# Substitutions in a helical minibinder against a Knr4/Smi1-like protein

The surface this binder covers is a largely acidic stretch of loops and adjoining helices on a bacterial Knr4/Smi1-like domain-containing protein. Among its glutamates and aspartates lie exposed backbone groups and a few nonpolar side chains. The binder has 64 residues and forms two helices joined by a loop. Every structure and binding outcome here comes from prediction rather than experiment.

Target sequence: MLDKKFTEYLEEELGRILPDEKKKYEVMFKSLGFGDINQDFVEFWTNYSDEIYGKEGYLVDLSMDLEDFQSSQTQNLREWENLPVNYISFLHNELDDYLFYDKNTDEVYFVEAPNIKNFINKKQFDKKWGNFISFIKYFLDYNE

Starting binder: MSEREREEALSEAKAELKAFLAELRERYLALGGPRASAETRAALRAIARERREKYFEERKRIKQ

At the start, binder helix 1 runs from target E51 and Y53 to the target's N93–D96 loop. Helix 2 lays arginines and lysines along the target's acidic side chains and rests F56 against target G54 and L140. Each mutant is made from the best design so far and compared with it, and its substitutions carry forward only if predicted binding improves.

## K18A, Y28I and R59K

This combination is predicted to be harmful. In the starting binder, K18 forms a salt bridge with target E51, R59 forms one with target E13, and Y28 hydrogen bonds to target D96 and the backbone of target L95. Alanine removes a charge and isoleucine has no polar side-chain group, either of which could matter. The mutant cannot be placed reliably on the target, so its contacts are unknown.

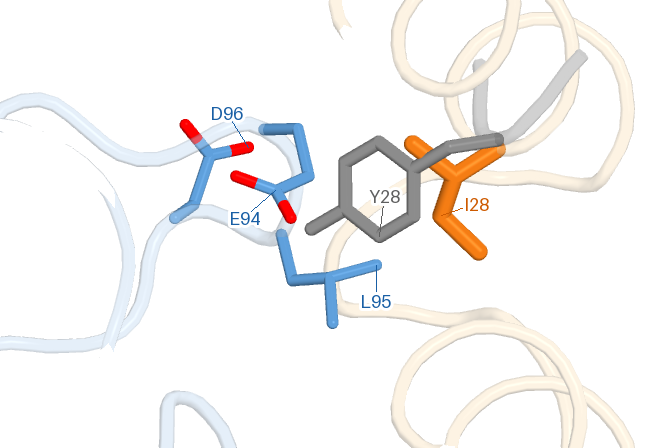
Y28I beside target E94, L95 and D96, with the old side chain in gray, the new one in orange and target residues in blue. Throughout, dashed lines are the polar contacts of just the one model drawn; the text counts only contacts that most of the models share.

## R52Y and K63N

Predicted binding is essentially unchanged by R52Y and K63N. On helix 2, R52 pairs with target E94 and hydrogen bonds to the backbone of target G54 and K55. Tyrosine instead lies against target G54 and G57 and hydrogen bonds to target E94, which may be a fair exchange. N63 gives up the salt bridges to target E12 and E13, suggesting that this end of the helix is forgiving.

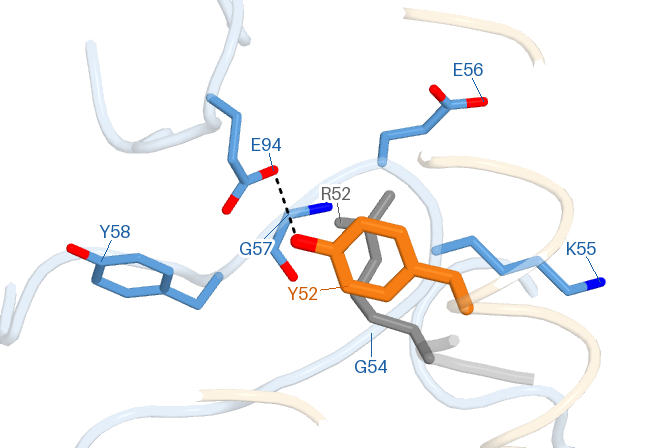
R52Y with target residues G54 through Y58 and E94.

## K14H, K18D and Y28K

These helix 1 substitutions greatly reduce predicted binding, and no dependable pose emerges. Binder K14 originally hydrogen bonds to the backbone of target E51, while K18 pairs with its carboxylate. Aspartate at 18 would put like charges together, and lysine at 28 removes the ring that rests on target L95 and D96. Both are plausible causes, though the mutant does not separate them.

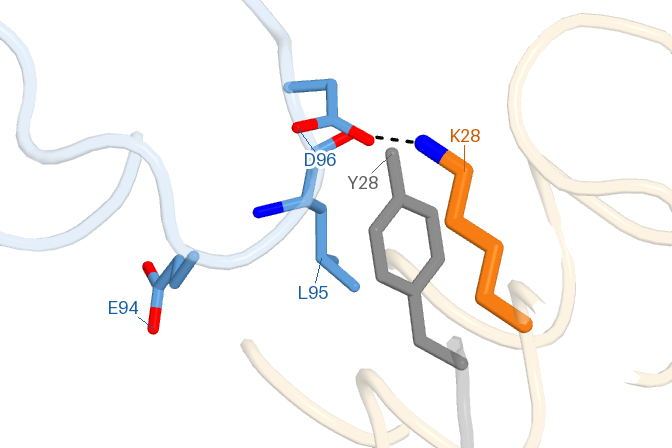
Y28K next to target E94, L95 and D96.

## R41L and R45F

Making R41L and R45F together is predicted to be very harmful. Early in helix 2, R41 leans on target P114, while R45 touches target L95 and forms salt bridges with target D97 and E112. The mutant's position is uncertain, but nonpolar replacements would probably leave those carboxylates without a partner.

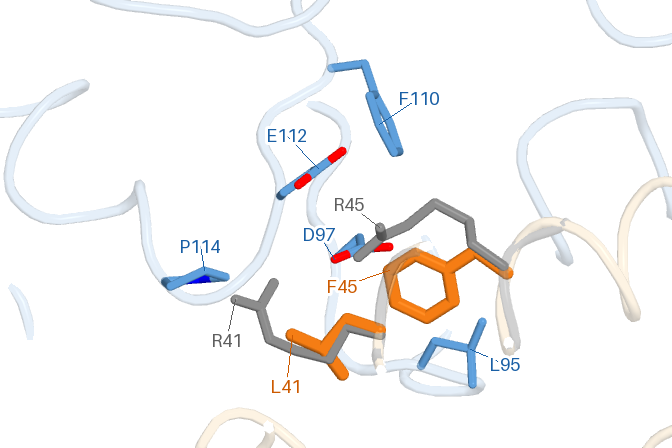
R45F and R41L laid onto the earlier design's pose, near target L95, D97, F110, E112 and P114.

## L44V and R52N

This pair is predicted to be harmless. The short N52 keeps contact with target K55 but loses the arginine's backbone hydrogen bonds and its salt bridge to target E94. V44 settles against target L95, which the leucine only grazes, while helix 1 loses some contact with target E51 and Y53. Either R52 is dispensable or the new packing compensates.

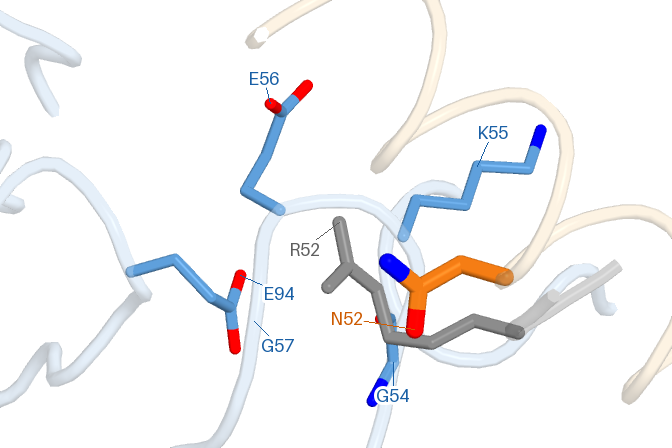
R52N with the target's G54–G57 segment and E94.

## Y28A and R52P

Predicted binding falls sharply with Y28A and R52P, leaving no trustworthy model of the complex. Alanine strips away the side chain that bonds to target L95 and D96. Proline, which has no backbone NH, lands inside helix 2 opposite target G54 and K55. Since other replacements of R52 are tolerated, any harm from this one more likely reflects a distorted helix than a missing charge.

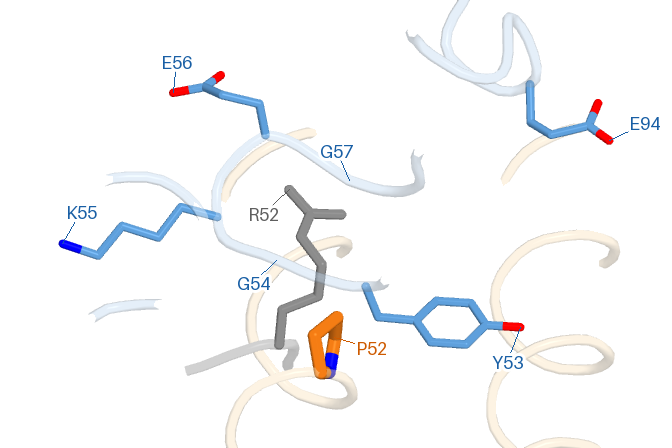
R52P beside target Y53 through G57 and E94.

## L21F and R52Q

With L21F and R52Q, predicted binding stays about the same. F21 retains the leucine's contact with target E94 but not with target Y53. Q52, like asparagine, simply rests against target K55. Position 52 shows that a residue can look thoroughly connected in a model and still be replaceable.

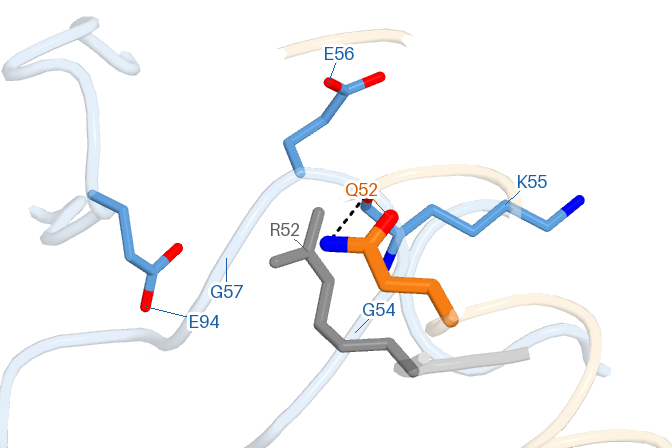
R52Q near target G54, K55, E56, G57 and E94.

## R25P and R59M

These two substitutions reduce predicted binding. Binder R25 hydrogen bonds to the backbone of target N93 and E94 and forms a salt bridge with target D96. Proline keeps only packing against target E94 and may also strain helix 1. On helix 2, the neutral M59 merely brushes target E13, so charge pairs disappear at both ends of the interface.

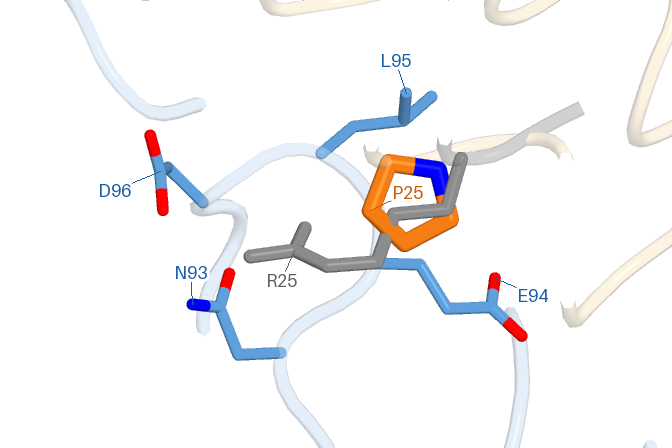
R25P at the target's N93–D96 loop.

## K14L and R25M

The K14L and R25M mutant also has reduced predicted binding. L14 still touches target Y53 and M25 still touches target E94, but their predecessors' polar contacts are gone, as is the bond from binder Y28 to the target L95 backbone. Methionine suits a helix well, so the likelier problem is the loss of the charged, hydrogen-bonding tips.

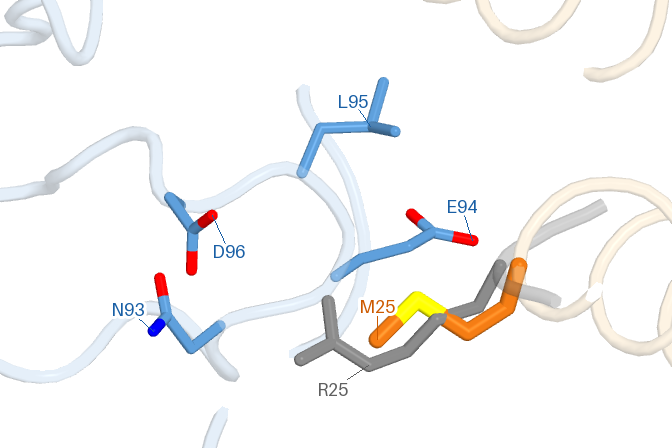
R25M with target N93, E94, L95 and D96.

## L44M and F56Y

Together, L44M and F56Y are predicted to be harmful. M44 only skims target L95, as leucine does. Y56 gains a hydrogen bond to the backbone of target Y53 but loses the phenylalanine's contact with target L140. That nonpolar contact may be worth more than the new bond, although an effect of M44 cannot be excluded.

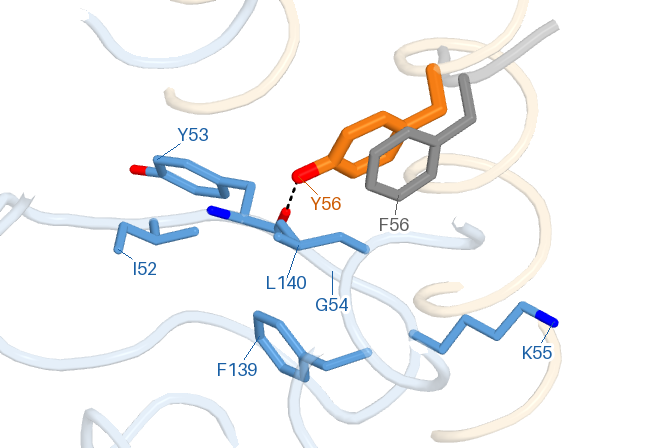
F56Y among target I52 through K55, F139 and L140.

## L17K, R25I and F56P

A large drop in predicted binding follows these substitutions, and the binder has no reliable placement. L17K puts a charge where leucine meets target Y53, and R25I removes the group that bonds to the target's N93–D96 loop. F56P trades the ring against target L140 for a helix breaker. Any of them could contribute.

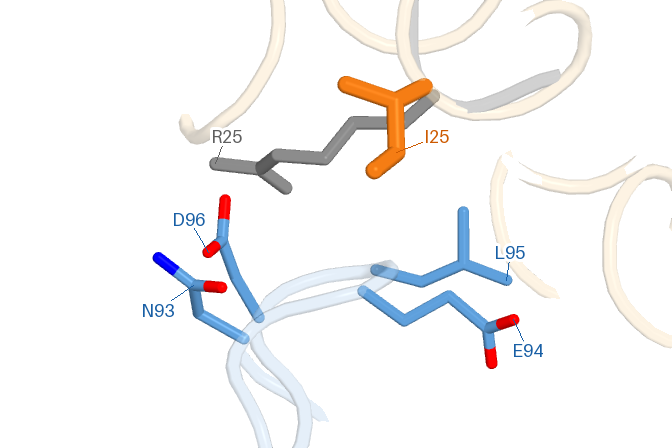
R25I laid onto the earlier design's pose beside target N93 through D96.

## L44Y and K60I

Predicted binding is reduced by L44Y and K60I. Despite its size, Y44 makes no more than glancing contact with target L95. I60 loses the lysine's salt bridge to target D141 and finds no replacement. Elsewhere, binder P34 gains packing against target D96 as Y28 loses it. The missing charge pair and this local rearrangement are both possible causes.

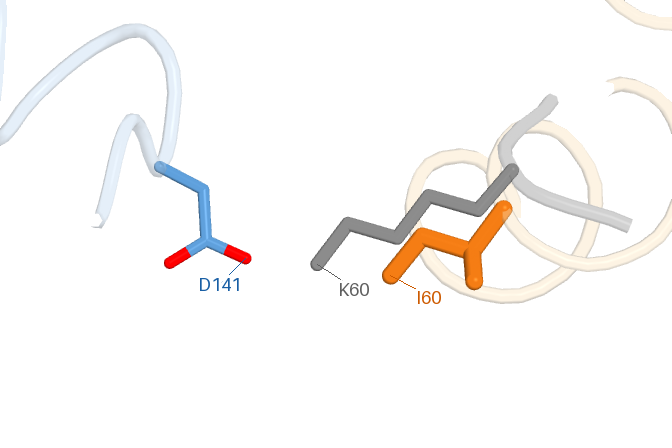
K60I and target D141.

## E7K, L31H and R59K

This set is predicted to be helpful, and it replaces the starting binder as the best design so far. The contacts do not explain why: positions 7 and 31 have no lasting contact with the target before or after, and K59 preserves the salt bridge to target E13. E7K does make the binder more positive, which might favor an acidic partner at longer range.

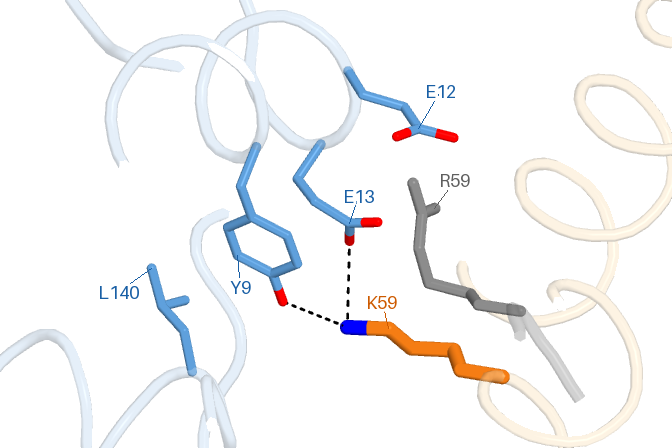
R59K with target Y9, E12, E13 and L140.

## K54Q and Y55W

Adding K54Q and Y55W improves predicted binding, so both carry forward. Neither original helix 2 residue steadily engages the target, and Q54 does not either. W55, however, reaches target Y53. The larger ring's packing is the most apparent explanation, though it is not tested alone.

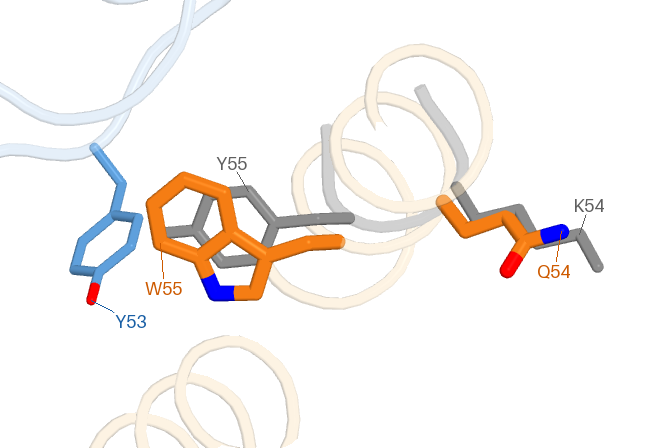
Y55W and K54Q with target Y53.

## R25H and W55Y

Combining R25H with the reversion W55Y is predicted to be harmful. H25 keeps a hydrogen bond to the backbone of target E94, but loses the bond to target N93 and the salt bridge to target D96, as might be expected of a shorter, mostly neutral residue. Y55 gives up the contact with target Y53. The best design so far keeps R25 and W55.

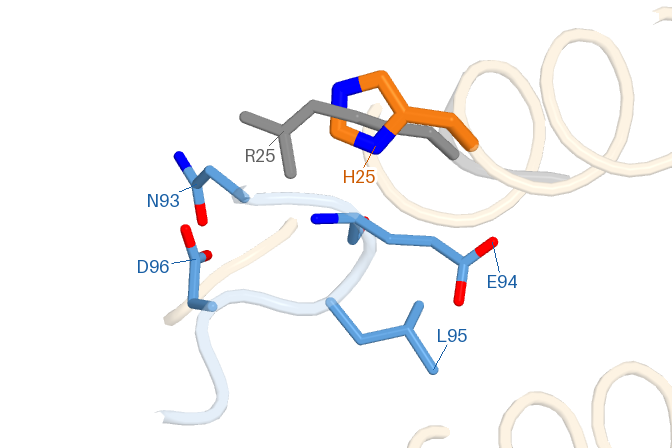
R25H against target N93, E94, L95 and D96.

## Y28L, F56R and K60E

Predicted binding is far lower for this mutant, whose pose is unresolved. Leucine cannot reproduce the side-chain hydrogen bonds of Y28. F56, by now nestled against target G54, K55, L140 and D141, gives way to a flexible, charged residue. E60 would face target D141 with a like charge, probably turning attraction into repulsion.

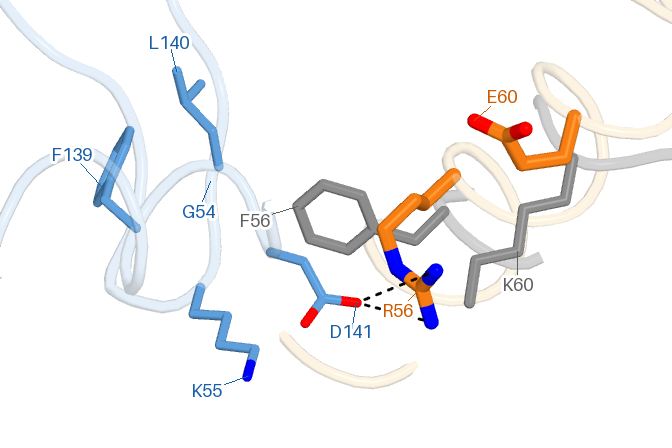
F56R and K60E near target G54, K55, F139, L140 and D141.

## K14F, Y28D and R41L

These substitutions are predicted to be severely harmful, again with no credible pose to inspect. Judging from the old contacts, F14 cannot bond to the backbone of target E51, D28 brings a negative charge close to target E94 and D96, and L41 shortens the side chain that reaches target P114. Each also makes the binder less positive.

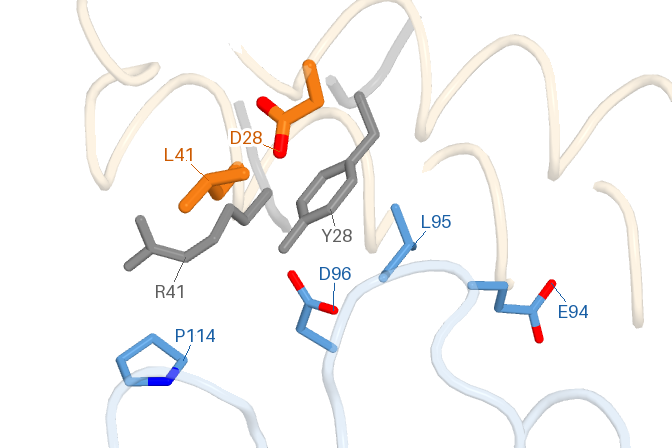
Y28D and R41L with target E94, L95, D96 and P114.

## Y28N and P34V

Predicted binding improves with Y28N and P34V, and both are kept. N28 stays against target L95 and replaces the tyrosine's hydrogen bonds with one to the backbone of target E94. In the binder's loop, P34 hardly reaches target D96, whereas V34 sits against target A113 and P114.

Binder R41 also gains a salt bridge to target D97, along with packing and a backbone hydrogen bond at target L95, although K18, L21 and R25 each lose some packing. A smaller polar residue at 28 and a less constrained loop may let this end of the binder fit more closely, but neither substitution can be credited alone.

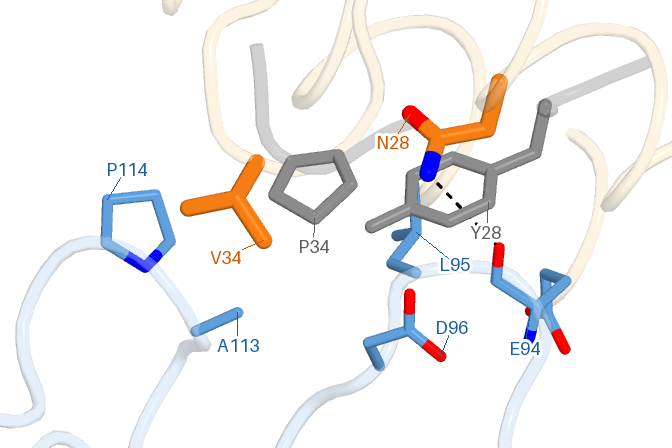
Y28N and P34V beside target E94, L95, D96, A113 and P114.

## The final design

The best design overall carries E7K, Y28N, L31H, P34V, K54Q, Y55W and R59K, and its predicted binding is greatly improved over the start, with a confidently modelled interface.

Final sequence: MSERERKEALSEAKAELKAFLAELRERNLAHGGVRASAETRAALRAIARERREQWFEEKKRIKQ

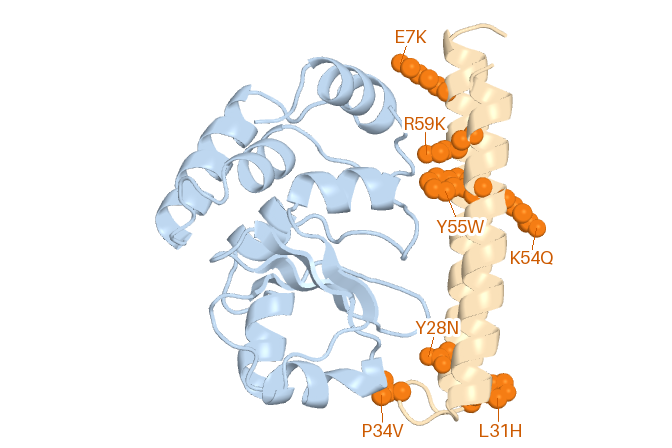
The whole final complex, with the target in pale blue, the binder in pale orange and side chains that differ from the start as orange spheres.

## What this target wants from a binder

The predictions favor positive side chains that pair with the target's carboxylates and bond to its loop backbone. Binder R25 meets target D96, R41 and R45 gather at target D97 with R45 also reaching target E112, K14 and K18 engage target E51, and K59 pairs with target E13. Every mutant replacing K14, K18, R25, R41, R45 or K60 fares worse, though always with other substitutions present.

They also favor nonpolar packing at specific places: F56 at target G54 and L140, W55 and L17 at target Y53, and V34 at target A113 and P114. Position 28 appears to suit a neutral hydrogen-bonding residue, either tyrosine or, alongside V34, asparagine. Positions 21, 52 and 63 tolerate some variety.

The predictions argue against proline within either helix, acidic residues facing target carboxylates at binder positions 18, 28 and 60, and nonpolar replacements for the basic residues that hold the target's loops.